Recognition of ThiS by an antibody Fv

A surface that places acids and bases beside small hydrophobic patches poses a mixed problem: a partner must cover the nonpolar atoms while compensating the charged groups for any water they lose. Such a site on the bacterial thiamine biosynthesis protein ThiS was the target here, and the binder was an antibody Fv.

Target sequence: MMQLVVNGQNREADSGMTVTHLLEILDLLGRRVAVEVNGEIVPRSQYDLSQLQEGDRVEVVQAIGGGMAHLDRRCSWLNKQKRW

Starting Fv: VH: QVQLLESGGKLVKPGGSLRLSCAASGFTLRDHAMIWIRQAPGKGLEWISYIIRSGLKKIYADSLMGRFTISRDNAKNSLYLQMNSLRTEDTAVYYCARLNLFFDSEGIPNWKIDHWGQGTLVTVSS VL: DIVMTQSPLSLPVTPGEPASISCRSSQSLDDPNALIQLEWYLQKPGQSPQLLIYLVSNRYSGVPDRFSGSGSGTDFTLKISRVEAEDAGVYYCMQRRGSTYTFGGGTKVEIK

The predicted pose of the binder on its target:
């Protein structure tokens, strides 16, 4: 078991889980989302390849229809604004 | 070859309990979410329960009223359904099925049911 | 919960003729955050169900191109352009929203 911080909340997860596994736990498979791990955007092509590590900080934001690229850029920009 | 084989279906009296098994072969169960679906005689398909790959999340149809429990043993490549407080309306063929992960045209990960077992008949009758 | 209603309940078809099966949901399946999670299954006599169509219109591997799916909102259709004897059976639509699944009541296709 490992500890993650997902959208600001502590969460236990199995060691070696991918971003896709986390989306299963969150009931977000099939949904348009933006995912950042430790401040870096995870592209969708990497969701099932990106293994999560102990202490990772994950931000998951549902996209409004029309395009993940818009929301991904905006989520990253908002996170930088909050680093005060 | 991908195969799913349900077992344990039999005649049970109302109020009884029964555990169904689903043995997977030709693939690694750990890599798949799994689902139970039933079909009453002469009736349509009814979803029962869903379990994610890790087993950490389990979802049930509301109509079961907490009487059924899905579980998996990835080391034994097997899926289970524990059924308690059985009623005559639970009489059905019970199917296990696997969910296969795919990435859709937008690159979004999703499930589809791509393989069903043969089914096992549970009869609940006095 | 979403109720899926199929029509017709029974559909006798002469081999070589087209068939059309309707599936209607009790509320819109449109979702700004997801593709529509609607699938079609065939249960041939004495067999377990098999997947035909996923995400409204995508044919599963090995499914002949005479099968096509379409629809949006509350109305979905499966079409078979030229029915063959092996197409006999009961067809089910299924919707999935999150982790909950609902099947239609089925449409029995009989070959005359």
């Amino acid at each position: 078991m490992m500890q993650l911080v997902v959208n600001g909340q502590n969460r236990e997860a199995d060691s070696g889980m991918t971003v896709t596994h986390l989306l299963e736990i969150l009931d977000l498979l099939g949904r348009r989302v933006a995912v950042e791990v430790n401040g870096e955007i995870v592209p969708r092509s990497q969701y099932d390849l990106s293994q999560l590590q102990e202490g990772d900080r994950v931000e998951v934001v549902q996209a409004i229809g029309g395009g993940m690229a818009h929301l991904d850029r905006r989520c990253s920009w908002l996170n930088k604004q909050k680093r005060w | 070859q991908v195969q799913l084989l349900e077992s344990g279906g039999k005649l049970v009296k109302p109020g009884g309990s029964l555990r169904l098994s689903c043995a997977a072969s030709g693939f690694t169960l750990r890599d798949h979410a799994m689902i139970w679906i039933r079909q009453a005689p002469g009736k349509g398909l009814e979803w029962i329960s869903y379990i994610i790959r890790s087993g950490l999340k389990k979802i049930y149809a509301d109509s079961l009223m907490g009487r059924f429990t899905i579980s998996r043993d990835n080391a034994k490549n097997s899926l289970y359904l524990q059924m308690n407080s059985l009623r005559t309306e639970d009489t059905a063929v019970y199917y296990c099925a696997r969910l296969n992960l795919f990435f859709d045209s937008e690159g979004i990960p999703n499930w589809k049911i791509d393989h069903w077992g043969q089914g096992t008949l549970v009869t609940v009758s006095s | 919960d979403i109720v899926m209603t199929q029509s017709p309940l029974s559909l006798p078809v002469t081999p070589g003729e087209p068939a059309s099966i309707s599936c209607r949901s009790s509320q819109s399946l449109d979702d700004p955050n997801a593709l529509i999670q609607l699938e079609w299954y065939l249960q041939k006599p004495g067999q377990s169900p098999q997947l035909l169509i996923y995400l409204v219109s995508n044919r599963y591997s090995g499914v002949p191109d005479r099968f096509s799916g379409s629809g949006s909102g509350t109305d979905f259709t499966l079409k078979i352009s030229r029915v063959e004897a092996e197409d006999a059976g009961v067809y089910y639509c299924m919707q999935r929203r999150g982790s909950t699944y609902t099947f239609g009541g089925g449409t029995k296709v009989e070959i005359k």

Binder residues are marked HC (heavy chain) or LC (light chain), and unmarked residues belong to the target. Numbering is sequential along each chain and follows no antibody scheme. All structures and outcomes were computed, and none was tested experimentally. Each variant was made from, and compared with, the best design so far, called the incumbent.

1. LC Asp31 to Ala, together with LC Ala34 to Gly, made predicted binding far weaker. LC Asp31 had formed a salt bridge with Arg31, while LC Ala34 had only brushed Gly30, Arg31 and Arg32. The variant could not be placed reliably on the target. Loss of the charge pair was a plausible cause, although glycine may also have loosened the loop.

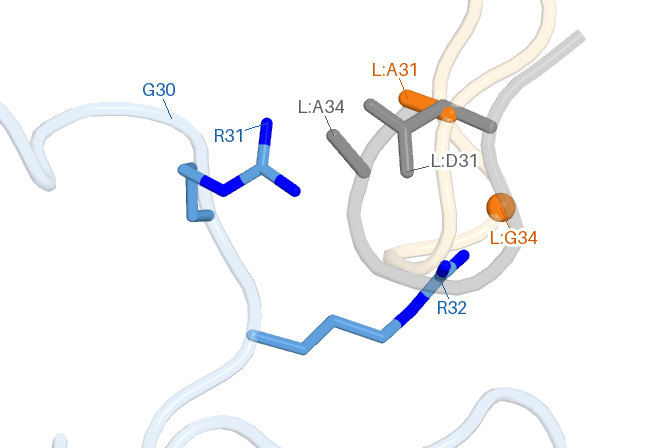
LC Asp31 to Ala and LC Ala34 to Gly, overlaid on the earlier pose, with old side chains gray, new ones orange, and target Gly30, Arg31 and Arg32 blue. Throughout, dashed lines are the polar contacts of just the one model drawn; the description keeps to bonds found in a majority of the models.

2. HC Gly55 to Glu was superior by the score and was carried forward. Neither residue made a lasting target contact, but neighbouring HC Leu56 now packed against Ala13. Replacing a flexible glycine may have steadied this loop, CDR-H2, and so helped indirectly.

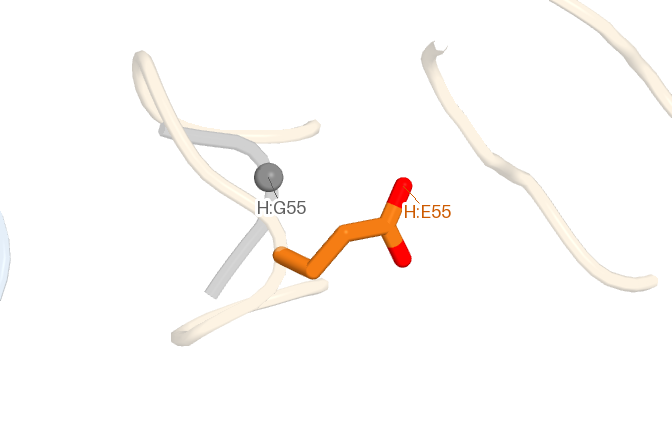
HC Gly55 to Glu, with no target residue near enough to be drawn.

3. With HC Ile52 to Tyr, computed binding went down. Tyrosine retained the packing against Glu24 and Ile25 and added a hydrogen bond to Asp27, but LC Ser99 lost its own bond to that aspartate. One bond was thus traded for another, and the larger ring may have fitted less comfortably.

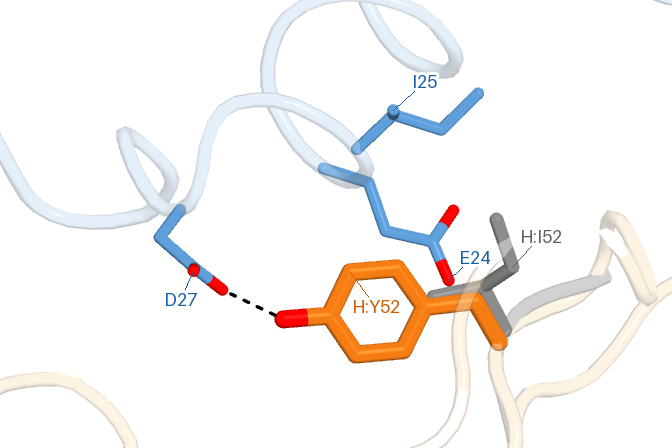
HC Ile52 to Tyr beside target Glu24, Ile25 and Asp27.

4. LC Ala34 to Gln left predicted binding about the same and was not retained. Glancing contact with Gly30, Arg31 and Arg32 became packing against Arg31. There was apparently room for a longer neutral side chain, but little reward.

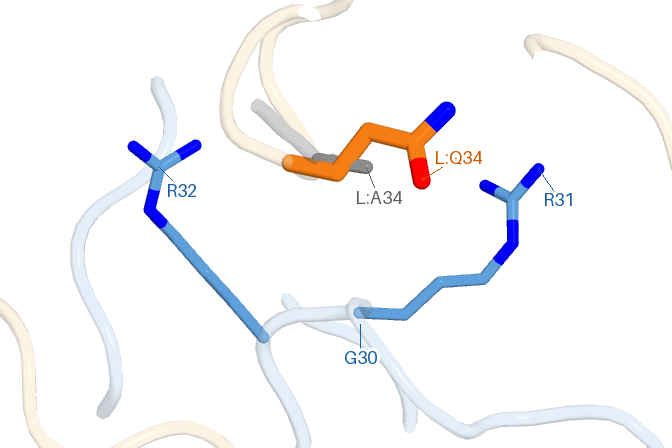
LC Ala34 to Gln near target Gly30, Arg31 and Arg32.

5. Combining HC Ile52 to Gly with LC Ala34 to Glu gave a variant far inferior by the score. No dependable pose emerged. Glycine removed the side chain that had rested against Glu24 and Ile25, while glutamate introduced charge near Arg31 and Arg32, in a loop already carrying LC Asp31. Either substitution could have been responsible.

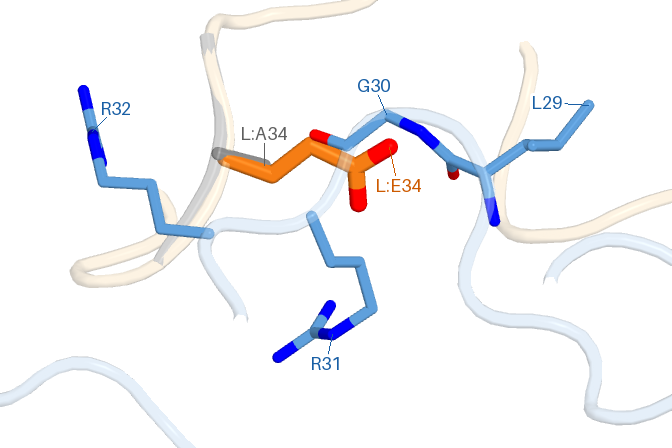
LC Ala34 to Glu, overlaid on the earlier pose, with target Leu29, Gly30, Arg31 and Arg32.

6. HC Tyr50 to Phe made no appreciable difference to the score, and the incumbent stayed. Tyrosine had grazed Glu24, whereas phenylalanine had no persistent contact. Packing of HC Lys57 against Ile25 and of HC Pro109 against Thr20 also lapsed, suggesting that these contacts contributed little.

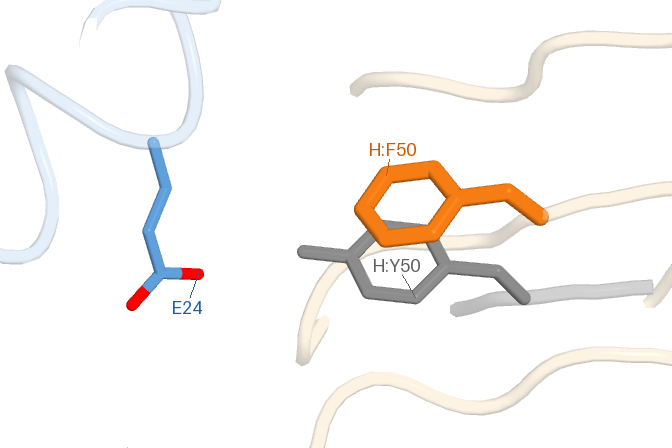
HC Tyr50 to Phe with target Glu24.

7. Predicted binding was weaker after HC Ile108 to Ser. Isoleucine had lain against Gly30, Arg31, Arg32 and Arg44, but serine scarcely reached the arginines. Arginine has a hydrocarbon stem beneath its charged tip, which a branched nonpolar residue probably covered better. Elsewhere, HC Glu106 gained packing against Arg32, and HC Leu56 replaced HC Lys57 against Ile25.

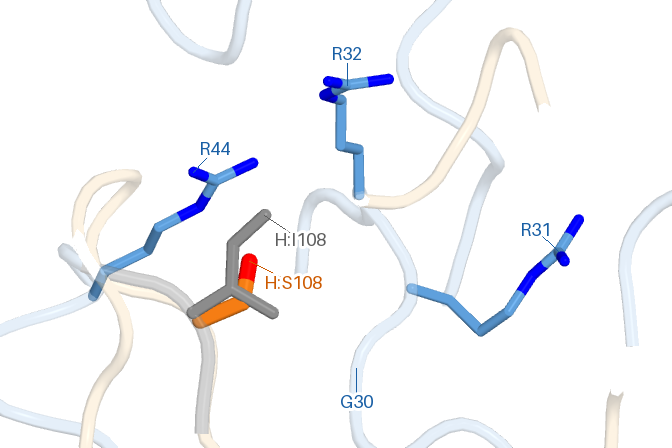
HC Ile108 to Ser among target Gly30, Arg31, Arg32 and Arg44.

8. HC His32 to Tyr and HC Asn110 to Ser together raised computed binding, and both entered the incumbent. HC position 32 had no stable target contact before or after. HC Asn110 had packed against Gly30, whereas serine only skimmed Leu29 and Gly30. The gains lay elsewhere: HC Tyr50 hydrogen-bonded to Asp27, and LC Ala34 packed against Arg31 and made a backbone hydrogen bond to Arg32. Meanwhile, HC Lys57, HC Ile108 and HC Pro109 lost packing against Ile25, Arg31 and Thr20, respectively. The smaller serine may have let the light chain settle closer, but neither substitution could be credited alone.

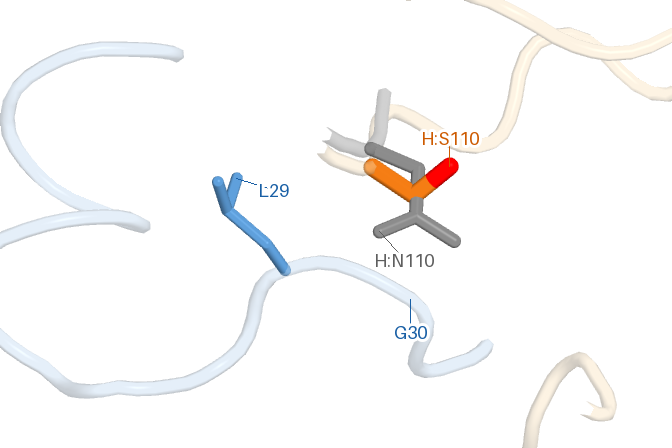
HC Asn110 to Ser beside target Leu29 and Gly30.

9. LC Asp31 to Thr sent computed binding sharply down. The short, neutral threonine could not reproduce the salt bridge with Arg31, and the complex had no reliable arrangement. This single substitution supported the inference from the first variant that the aspartate anchored the interface.

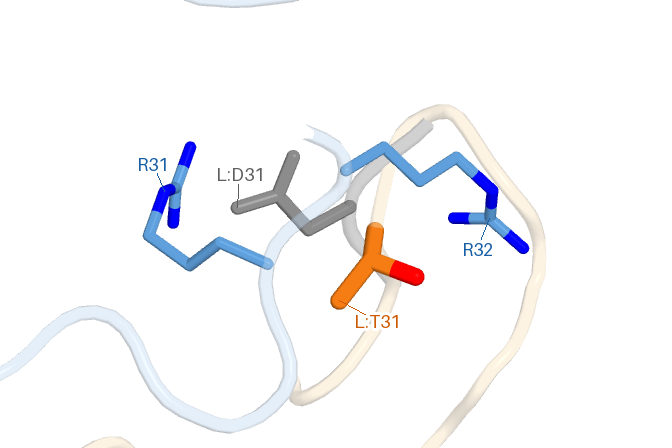
LC Asp31 to Thr, overlaid on the earlier pose, with target Arg31 and Arg32.

10. LC Gly98 to Lys scored about level with the incumbent and was not kept. Both residues made only marginal contact with Asp27, so the added positive charge yielded no salt bridge. Asp27 exchanged its hydrogen bond with HC Tyr50 for one with LC Ser99.

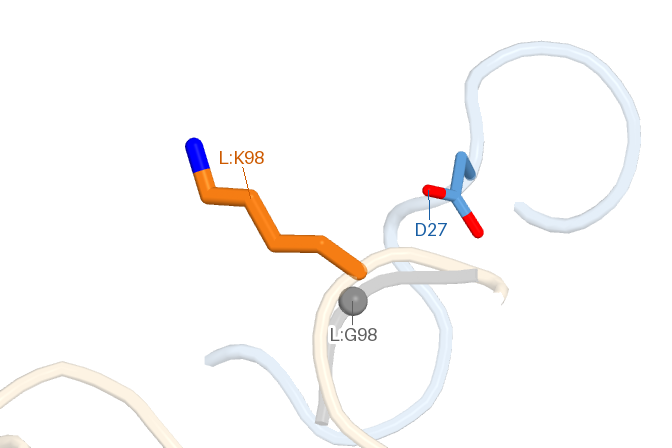
LC Gly98 to Lys near target Asp27.

11. With HC Phe103 to Arg and LC Ala34 to Lys, predicted binding was much weaker. HC position 103 gave up packing against Asp48 for a hydrogen bond to the Arg44 backbone. The lysine still packed against Arg31, but brought like charges together and lacked alanine's backbone bond to Arg32. The LC Asp31 salt bridge and the HC Tyr50 bond to Asp27 also disappeared. New hydrogen bonds to Glu24, Asp27 and Gln62 did not compensate. Disruption around Arg31 was a likely contributor, although the substitutions were not tested separately.

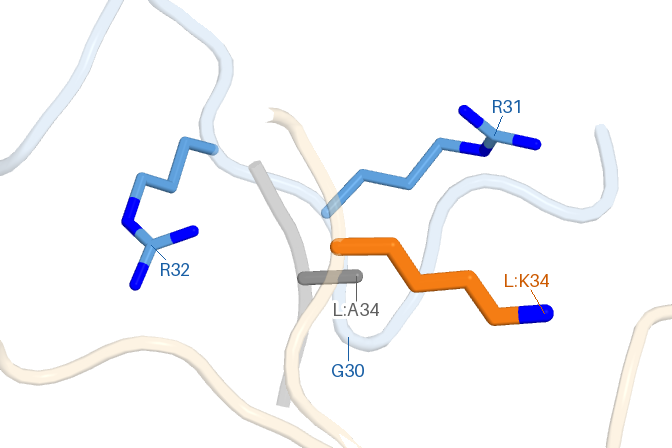
LC Ala34 to Lys with target Gly30, Arg31 and Arg32.

12. HC Arg53 to Gly plus HC Pro109 to Thr was far inferior by the score. The arginine had formed salt bridges with Glu24 and Asp48, and had both packed against and hydrogen-bonded to His21. The proline had rested against Leu29 and Tyr47, its backbone bonded to that of Gly30. With both replaced, no trustworthy pose remained, and the cost of lost charge pairing could not be separated from that of altering the rigid ring.

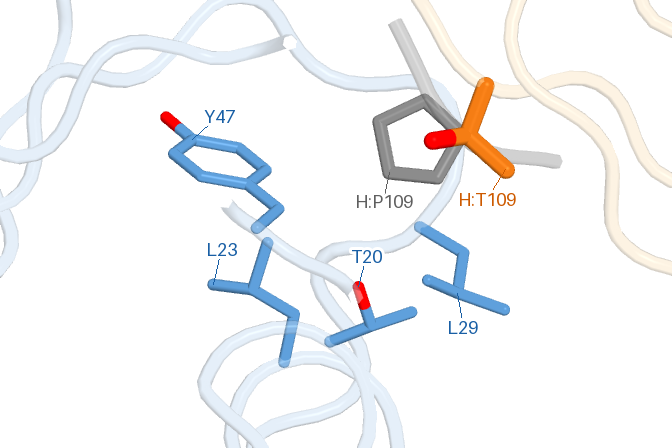
HC Pro109 to Thr, overlaid on the earlier pose, with target Thr20, Leu23, Leu29 and Tyr47.

13. Computed binding fell steeply with HC Pro109 to Ile and LC Asp31 to Glu. The direct contacts did not explain this: isoleucine preserved those of proline and added Thr20, and glutamate still paired with Arg31. Elsewhere, CDR-H2 gained contacts, but HC Tyr50 lost its bond to Asp27, HC Ile108 its packing against Arg44, and LC Pro32 its backbone bond to Arg32. A longer acid or a less constrained backbone may have shifted the fit.

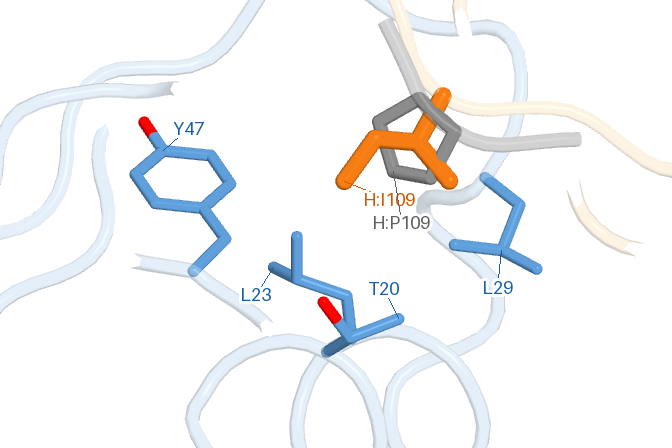
HC Pro109 to Ile among target Thr20, Leu23, Leu29 and Tyr47.

14. HC Phe103 to Leu with LC Asn33 to Phe left the score essentially unchanged, and neither was adopted. Leucine lost the contact with Asp48. LC Phe33 kept the backbone bond to Arg32 and extended its packing from Gln62 to Ala63 and Ile64. Gain and loss may have cancelled, or both may have been small.

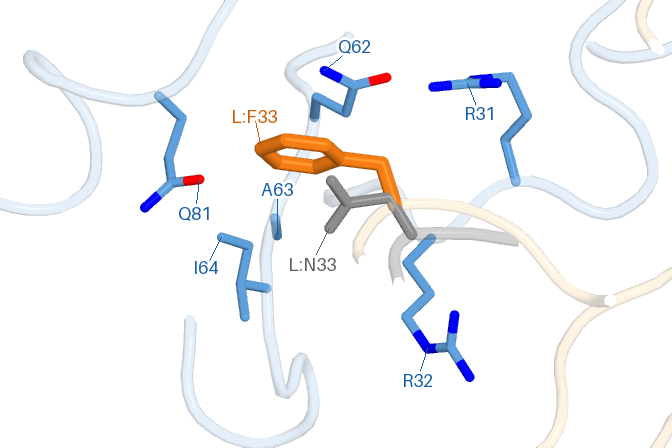
LC Asn33 to Phe, with target residues including Arg32, Gln62, Ala63 and Ile64.

15. HC Ser110 to Arg weakened predicted binding. Where serine had made light contact, arginine packed against Gly30 and hydrogen-bonded to its backbone, and HC Ile108 regained Arg31. However, LC Leu35 lost its packing and backbone bond with Gly30, and LC Ala34 lost its bond to Arg32. The long side chain appeared to compete with the light chain for the same target loop.

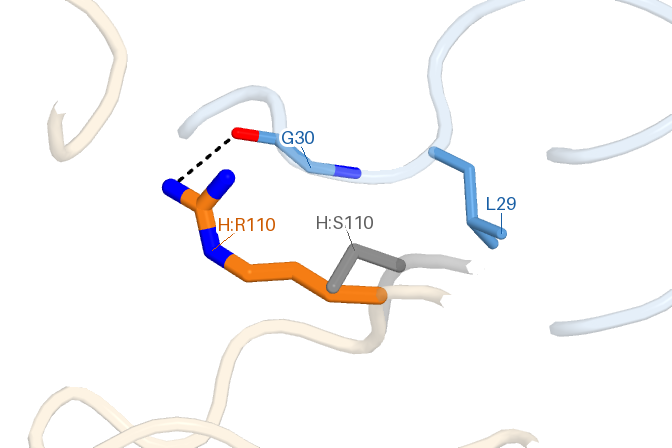
HC Ser110 to Arg beside target Leu29 and Gly30.

16. After HC Leu56 to Asp, computed binding held roughly steady, and the incumbent remained. Packing against Met1 and Ala13 gave way to packing against Ile25, with the new carboxylate near the like-charged Asp14. Water may have screened the repulsion at this apparently tolerant position.

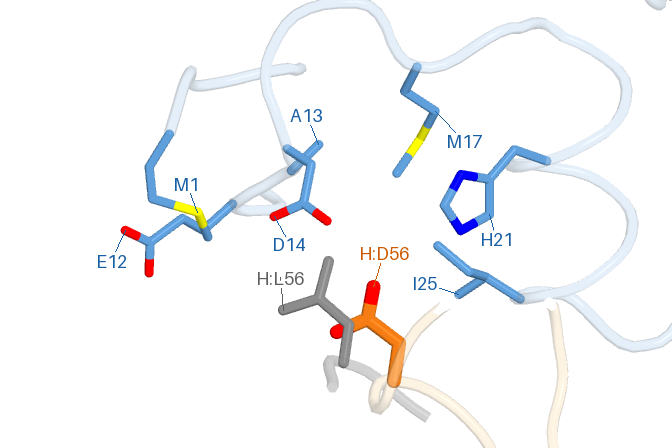
HC Leu56 to Asp, with target residues including Met1, Ala13, Asp14 and Ile25.

The best design overall was variant 8, carrying HC Gly55 to Glu, HC His32 to Tyr and HC Asn110 to Ser. It was superior to the starting Fv by the score, and its interface was predicted with confidence.

Final Fv: VH: QVQLLESGGKLVKPGGSLRLSCAASGFTLRDYAMIWIRQAPGKGLEWISYIIRSELKKIYADSLMGRFTISRDNAKNSLYLQMNSLRTEDTAVYYCARLNLFFDSEGIPSWKIDHWGQGTLVTVSS VL: DIVMTQSPLSLPVTPGEPASISCRSSQSLDDPNALIQLEWYLQKPGQSPQLLIYLVSNRYSGVPDRFSGSGSGTDFTLKISRVEAEDAGVYYCMQRRGSTYTFGGGTKVEIK

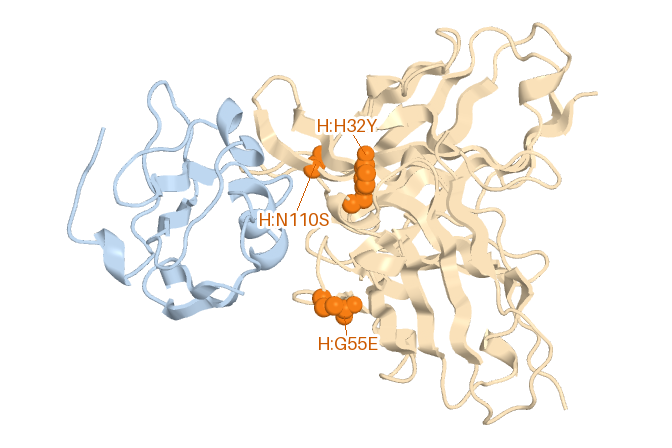
The final complex, with the target pale blue, the binder pale orange, and side chains that differ from the start as orange spheres.

The predictions favored aspartate at LC 31 to pair with Arg31, isoleucine at HC 108 against Gly30 and the nearby arginines, and isoleucine at HC 52 against Glu24 and Ile25. They also supported keeping HC Arg53 beside Glu24 and Asp48, and HC Pro109 against Leu29 and Tyr47, although that evidence came only from paired substitutions. Around this core, they preferred glutamate over glycine at HC 55 and, together with HC Tyr32, a small serine at HC 110, which seemed to leave the light-chain backbone access to Gly30 and Arg32. They argued against removing the LC 31 charge, shrinking HC 108, placing bulky residues at HC 52 or HC 110 and, less certainly, bringing positive charge beside Arg31.